The target was a bacterial DUF1820 domain-containing protein.

Target sequence: MTGKTLYRVTFLSHGKVYALYARQVESGRLWGFVEVSDLVFDIHDGLVVDPTEERLRDEFAGTRTLHLPMQSVLRVEEVEKKGPSAIRDATTGEAVVTPFPVPARPR

Starting binder sequence: GPPADRPLDPEEELAYIRQLVRNDQEAARLYAELQEAVRTSRARARRIAREMLALTQRSNAMILRINIGNTKGTGWGTQILIRQLRRLLRELS

The two are predicted to dock like this:
């Protein structure tokens, strides 16, 4: 009955285009908003650092439910598997990855 | 067979996204005004809701044209909002 429904949600926020994964997308209690919750970030223990996933997990760490104006939501897809989360600058189209220094491995 | 959707030129797609950012800012302004107007002036609320509807229809049309990677829109959010605004306008008439 409960499917493993996963959504990829693409939305505008403050000059950036985000793509996030979530297990719940519902018409919100606030008129004109959608609620996105149960966000999914692909964080691996130990071996590989994905600065985009870490940035987004940190940005949304305190967020139980993300409230988005419906007109800001560019796309909602039901997907079988998580792909990469993304954040891009809307004015340049370039990826926004501004890691505070992730230590480079020593040579 | 030939697909109906061709990739937009990156500059064209960026122009659409920039316009959607501006539309989003205007929609936020209209939303705040609508919340106040609904409590104070039926006529003003109707005018603002009509402005929001037109703006949302334009955004929906642009979203359907964006086709970079996985950003091809279906108008999911904007189509729901259009229905909500039409319902609100009926209630305000």
């Amino acid at each position: 009955m409960t499917g493993k429904t996963l959504y990829r949600v693409t939305f505008l926020s403050h000059g950036k285009v985000y793509a996030l994964y979530a297990r719940q997308v519902e018409s919100g209690r606030l008129w004109g908003f959608v609620e996105v919750s149960d966000l999914v970030f692909d964080i691996h223990d130990g071996l590989v650092v994905d600065p985009t996933e870490e940035r987004l997990r940190d940005e949304f760490a305190g967020t139980r439910t993300l409230h988005l104006p419906m007109q800001s939501v560019l796309r909602v897809e039901e997907v079988e598997k998580k792909g990469p989360s993304a954040i891009r600058d809307a004015t340049t189209g370039e990826a926004v990855v501004t890691p505070f220094p992730v230590p480079a491995r020593p040579r | 067979g030939p697909p109906a959707d061709r990739p937009l030129d990156p500059e064209e797609e960026l122009a659409y996204i920039r316009q959607l950012v501006r539309n989003d800012q205007e929609a936020a302004r209209l939303y705040a005004e609508l919340q106040e107007a609904v409590r104070t002036s039926r006529a003003r609320a109707r005018r603002i809701a009509r402005e929001m509807l037109a703006l949302t229809q334009r955004s929906n049309a642009m979203i359907l044209r964006i086709n970079i990677g996985n950003t091809k829109g279906t108008g999911w959010g904007t189509q729901i909002l259009i229905r909500q605004l039409r319902r609100l306008l009926r209630e305000l008439s």

All structures and binding effects described here were predicted computationally rather than measured.

## Trial 1: positions 14, 69 and 85

The binder edits L14M, G69N and L85Y together ranked far lower than the starting design. L14 had rested against target T91 and T92, and L85 against target W31, while G69 lay in a loop without a steady partner. The variant could not be placed reliably on the target, and no single edit could be blamed.

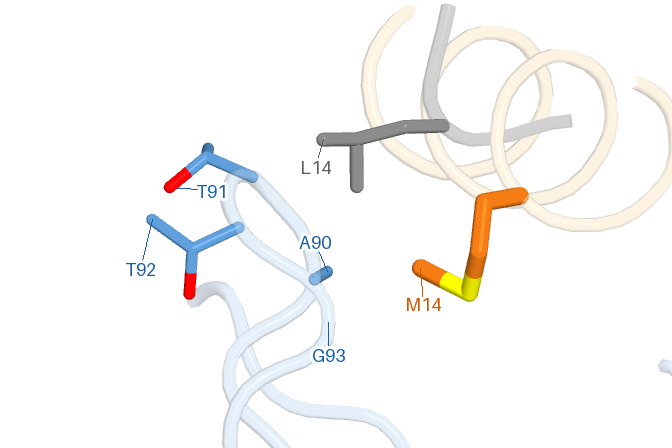
L14M near target A90, T91, T92 and G93, with the old side chain in gray, the new one in orange and target residues in blue. Here and below, any dashes link polar atoms that lie close in one sampled model; only those that persist from model to model count as bonds in the text.

## Trial 2: positions 21, 81 and 84

Combining V21A, L81M and Q84Y gave a far poorer predicted binder. V21 had touched target L12 and G15. In helix 3, L81 and Q84 had both lain against target W31 and M70, and Q84 had hydrogen-bonded to the target's G32 backbone. A bulky tyrosine may not preserve that bond, but there was no dependable model of the complex to check.

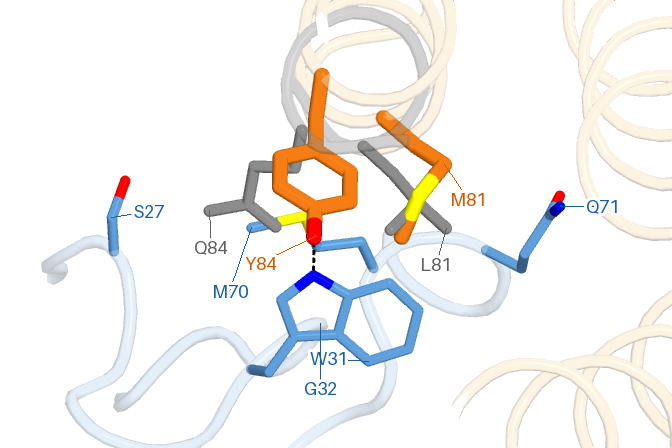
L81M and Q84Y beside target S27, W31, G32, M70 and Q71.

## Trial 3: position 72

K72R ranked worse than the starting design. The edit preserved both the positive charge and the hydrogen bond from this loop residue's backbone to target R75. Elsewhere, binder L81 lost contact with target M70, so the cost may have been indirect.

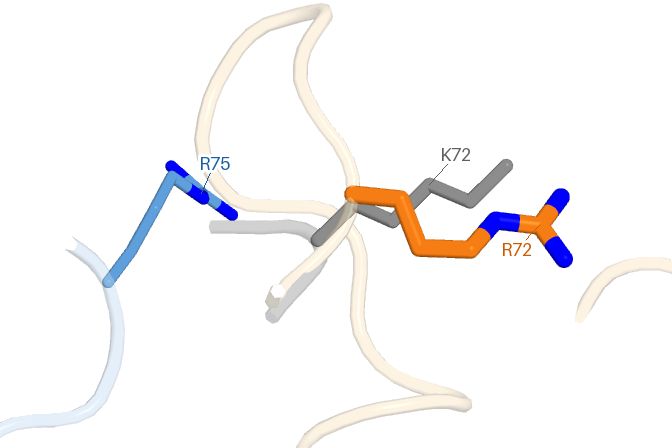
K72R next to target R75.

## Trial 4: positions 14, 20 and 27

With L14N, L20Y and A27Q, all in helix 1, the design came out far behind in the prediction. L14 had met target T91 and T92, L20 had grazed target L12 and L74, and A27 had sat against target Q71. No reliable binding arrangement emerged. Lost nonpolar contact at 14 or crowding at 20 and 27 could have contributed.

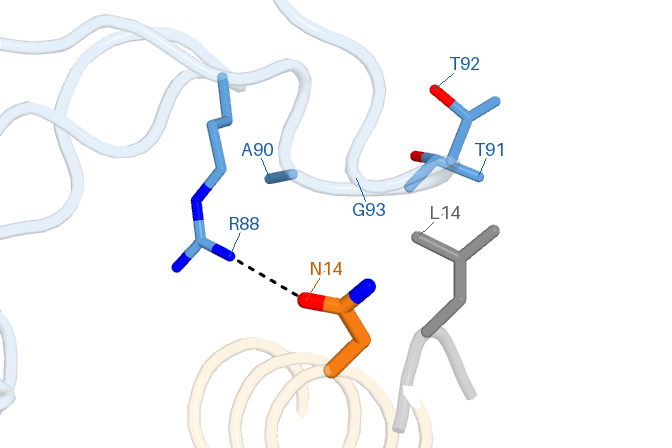
L14N with target R88, A90, T91, T92 and G93.

## Trial 5: positions 27, 81 and 88

A27L, L81G and L88F together ranked far worse. A27 had adjoined target Q71, L88 target W31, and L81 both of these as well as target M70. Glycine at 81 would remove that bridging side chain and could loosen the helix, but the variant's placement was uncertain and the other edits may have shared the cost.

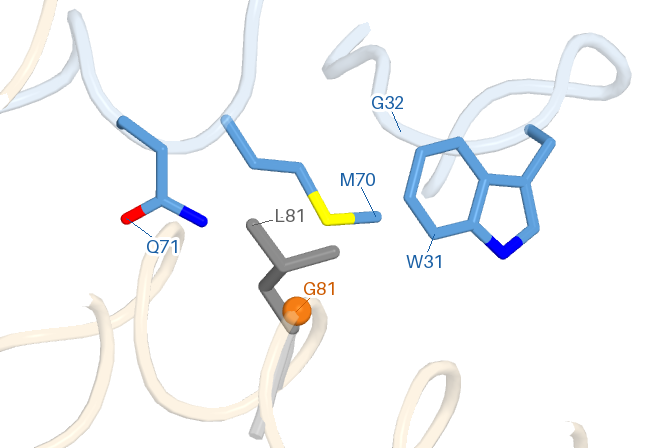
L81G among target W31, G32, M70 and Q71.

## Trial 6: positions 24, 31 and 71

The variant with D24Y, Y31G and T71V was a poorer predicted binder. Position 24 traded a hydrogen bond to target S72 for packing against target P69 and S72. Glycine at 31 gave up the tyrosine's contacts with target W31 and F33, including a hydrogen bond to the W31 backbone. Binder Q84 also lost its bond to target G32. New contacts from binder V71 and W76 to target R75 apparently did not compensate.

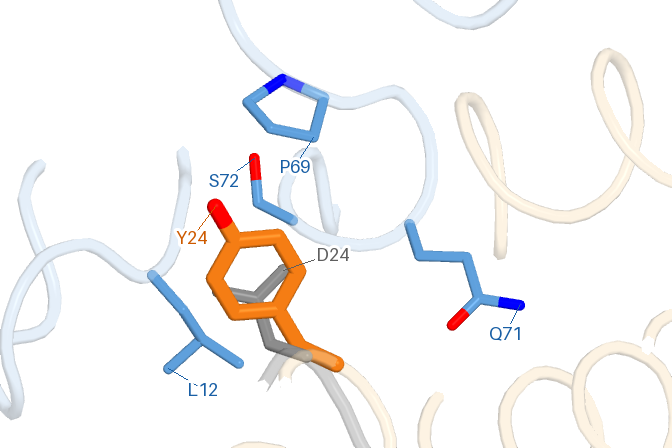
D24Y near target L12, P69, Q71 and S72.

## Trial 7: position 80

I80K ranked far higher than the starting design and became the running best. Both side chains lay against target M70, so the contacts did not explain the gain. Lysine may suit a partly exposed site, offering its hydrocarbon stem to methionine while its charged tip stays in polar surroundings.

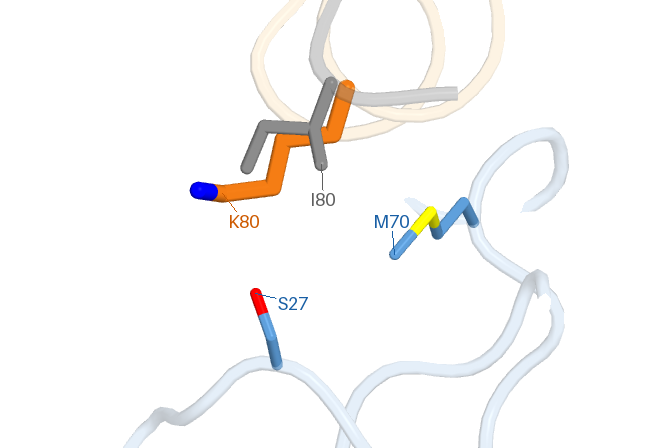
I80K beside target S27 and M70.

## Trial 8: position 35

Q35M came out about level with the running best and was not kept. Methionine reached target W31, whereas glutamine had made no lasting contact. Extra nonpolar contact with this tryptophan thus brought no evident predicted benefit.

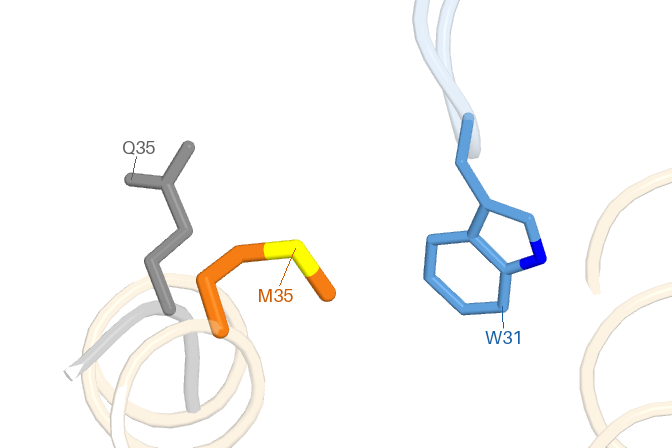
Q35M next to target W31.

## Trial 9: position 68

I68P came out ahead in the prediction and was carried forward with I80K. In the previous running best, I68 had touched target T10, L74 and R75, with a hydrogen bond from its backbone to R75. Proline had no steady partner, but binder N67 gained a hydrogen bond to target R75 and binder K72 a salt bridge to target E78. Target Q71 lost its bond with binder D24 and its contact with binder T78. Proline's restricted backbone may have rearranged the loop favorably overall.

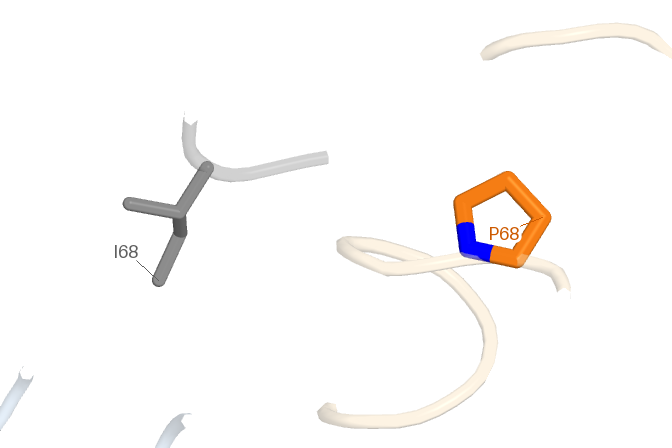
I68P, with the old binder overlaid on the new pose and no target residue close enough to draw.

## Trial 10: positions 27, 74 and 84

Adding A27D, T74V and Q84F produced a far poorer predicted binder, with no trustworthy placement on the target. A27 had contacted target Q71, while T74 had lacked a consistent partner. Phenylalanine at 84 cannot reproduce glutamine's hydrogen bond to the target's G32 backbone, a plausible cause that this trial did not isolate.

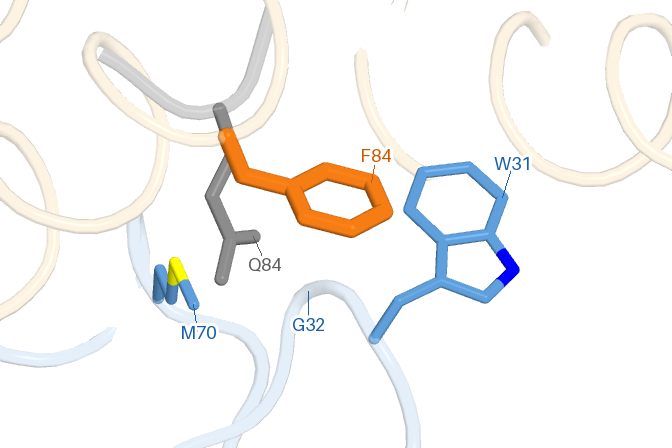
Q84F with target W31, G32 and M70.

## Trial 11: position 84

Q84S alone ranked far lower than the running best. Serine still touched target W31 but lost both the contact with target M70 and the bond to the target's G32 backbone. Polarity alone therefore seemed insufficient without glutamine's reach.

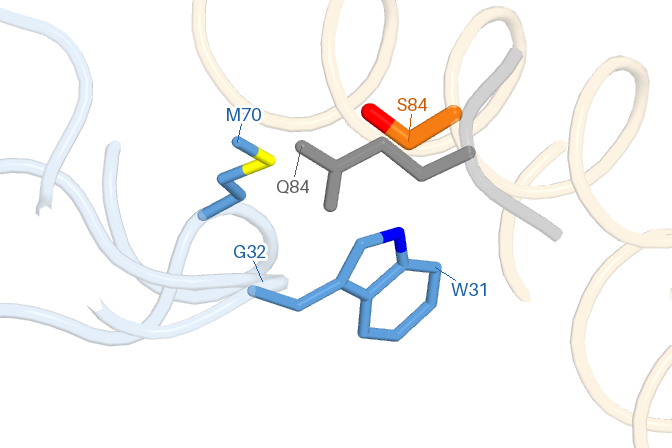
Q84S beside target W31, G32 and M70.

## Trial 12: positions 68, 74 and 76

P68I, T74A and W76Y together ranked better and gave the new running best. The restored I68 made no steady contact, and A74 only brushed target L74 and R75. Like the tryptophan, Y76 lay against target V25, V34 and V76, but it touched target R75 instead of E26. The backbones of binder N70 and K72 gained hydrogen bonds to target R75, while the salt bridge to target E78 disappeared. A better-seated loop may explain the gain, which belonged to the edits as a group.

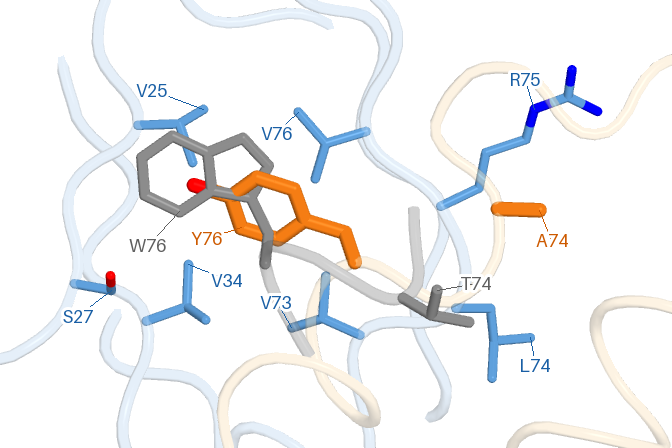
W76Y and T74A among target V25, S27, V34, V73, L74, R75 and V76.

## Trial 13: position 67

N67F left the ranking essentially unchanged and was not retained. A hydrogen bond to target R75 gave way to packing against the same residue. Aromatic rings can lie favorably against arginine, so the exchange may have been roughly even.

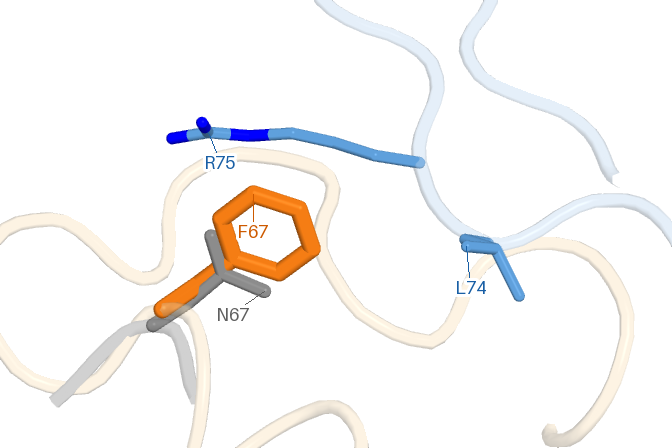
N67F near target L74 and R75.

## Trial 14: position 80

With K80Y, the design ranked lower. In the running best, K80 contacted target M70 and hydrogen-bonded to target S27. Tyrosine touched both but made no such bond, suggesting that a flexible chain with a charged tip suited this site better than a rigid ring or the original isoleucine.

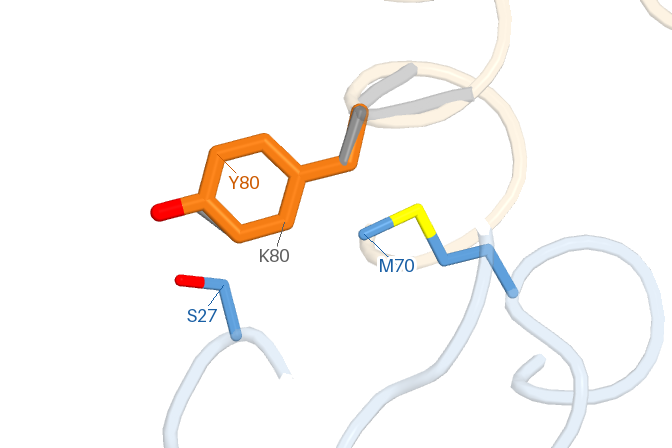
K80Y next to target S27 and M70.

## Trial 15: positions 24, 74 and 78

The combination of D24W, A74W and T78M came out far behind in the prediction. D24 had touched target L12 and hydrogen-bonded to target Q71 and S72. A74 had skimmed target L74 and R75, and T78 target M70, Q71 and V73. Every edit added bulk, so crowding and lost polar bonds were plausible causes, although the modelled complex was too uncertain to tell.

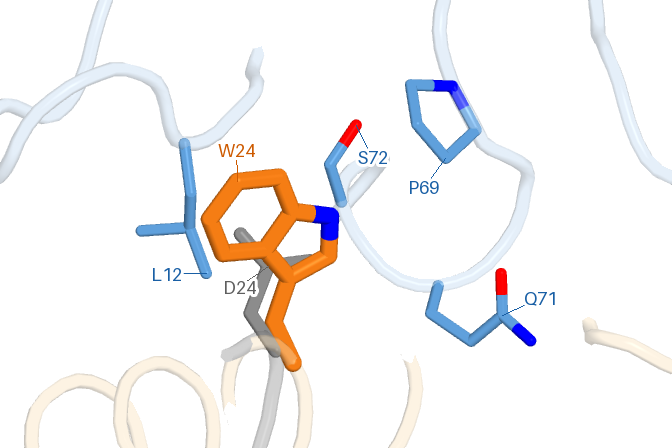
D24W with target L12, P69, Q71 and S72.

## Trial 16: position 63

I63L ranked about the same as the running best, and isoleucine stayed. Either side chain rested against target L74 from helix 2, consistent with a hydrophobic contact that tolerated different branching.

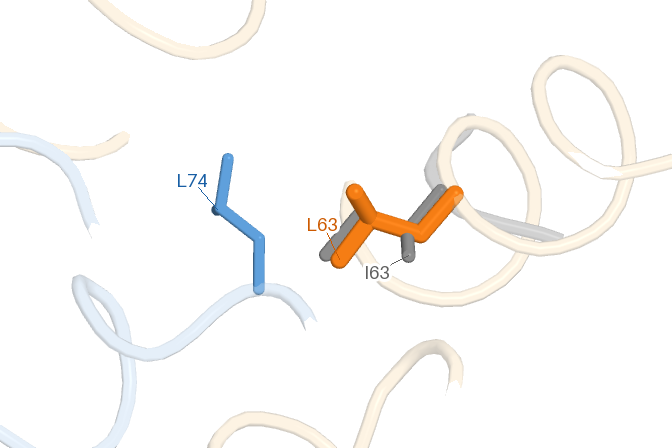
I63L beside target L74.

## Trial 17: position 27

A27D was neither a better nor a poorer predicted binder and was not adopted. Aspartate kept alanine's contact with target Q71, although binder L81 lost its own. This tolerance suggested that the large drop in trial 10 owed more to Q84F or T74V, though the surrounding sequence had since changed.

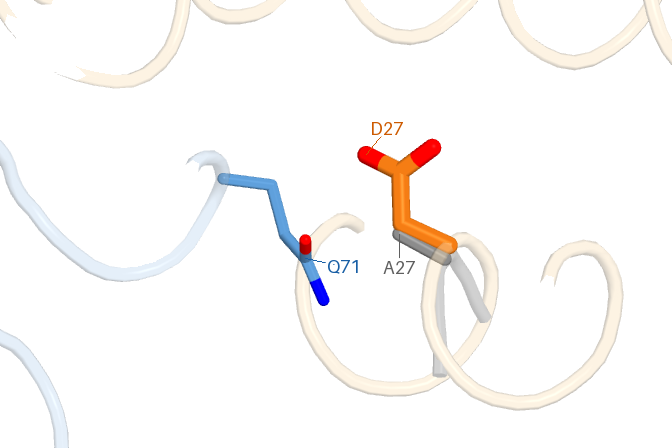
A27D next to target Q71.

## Overall best and target preferences

The overall best was the trial 12 design, which carried T74A, W76Y and I80K relative to the start. It ranked far higher than the starting design, and its interface was predicted with confidence.

Final binder sequence: GPPADRPLDPEEELAYIRQLVRNDQEAARLYAELQEAVRTSRARARRIAREMLALTQRSNAMILRINIGNTKGAGYGTQKLIRQLRRLLRELS

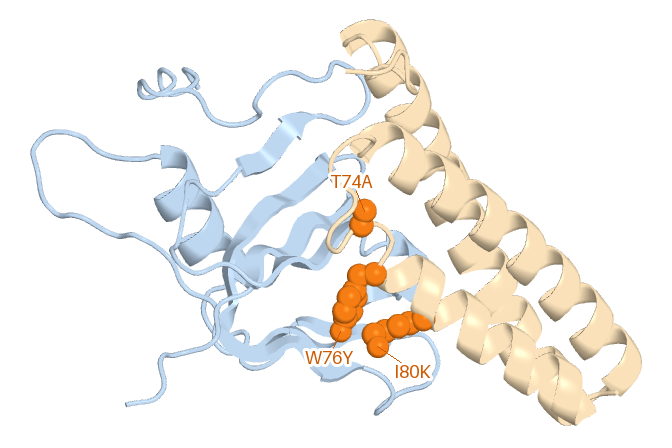
The whole final complex, with the target in pale blue, the binder in pale orange and the side chains changed by T74A, W76Y and I80K as orange spheres.

The predictions favored a binder that surrounded target W31 with aromatic and aliphatic side chains, supplied by Y31, L34, L81, L85 and L88. Beside target M70, they favored long side chains with polar tips: lysine at 80, reaching target S27, and glutamine at 84, reaching the target's G32 backbone. These positions had the clearest support from single edits.

Along target V73 to V76, the favored design used backbone hydrogen bonds from binder N70, K72, G73, G75 and G77, with a small residue at 74 and tyrosine at 76 against the target's valines. In helix 1, nonpolar L14, I17 and V21 covered target A90 to T92 and L12, while binder R18 bonded to target T91 and binder D24 to target Q71 and S72. None of these helix 1 positions was edited alone.

Binder positions 27, 35, 63 and 67 each tolerated a substitution without predicted gain. The predictions argued against serine at 84, isoleucine or tyrosine at 80, and arginine at 72. Less certainly, because the edits came in groups, they also disfavored glycine at 31 or 81 and aromatic residues at 24 or 84.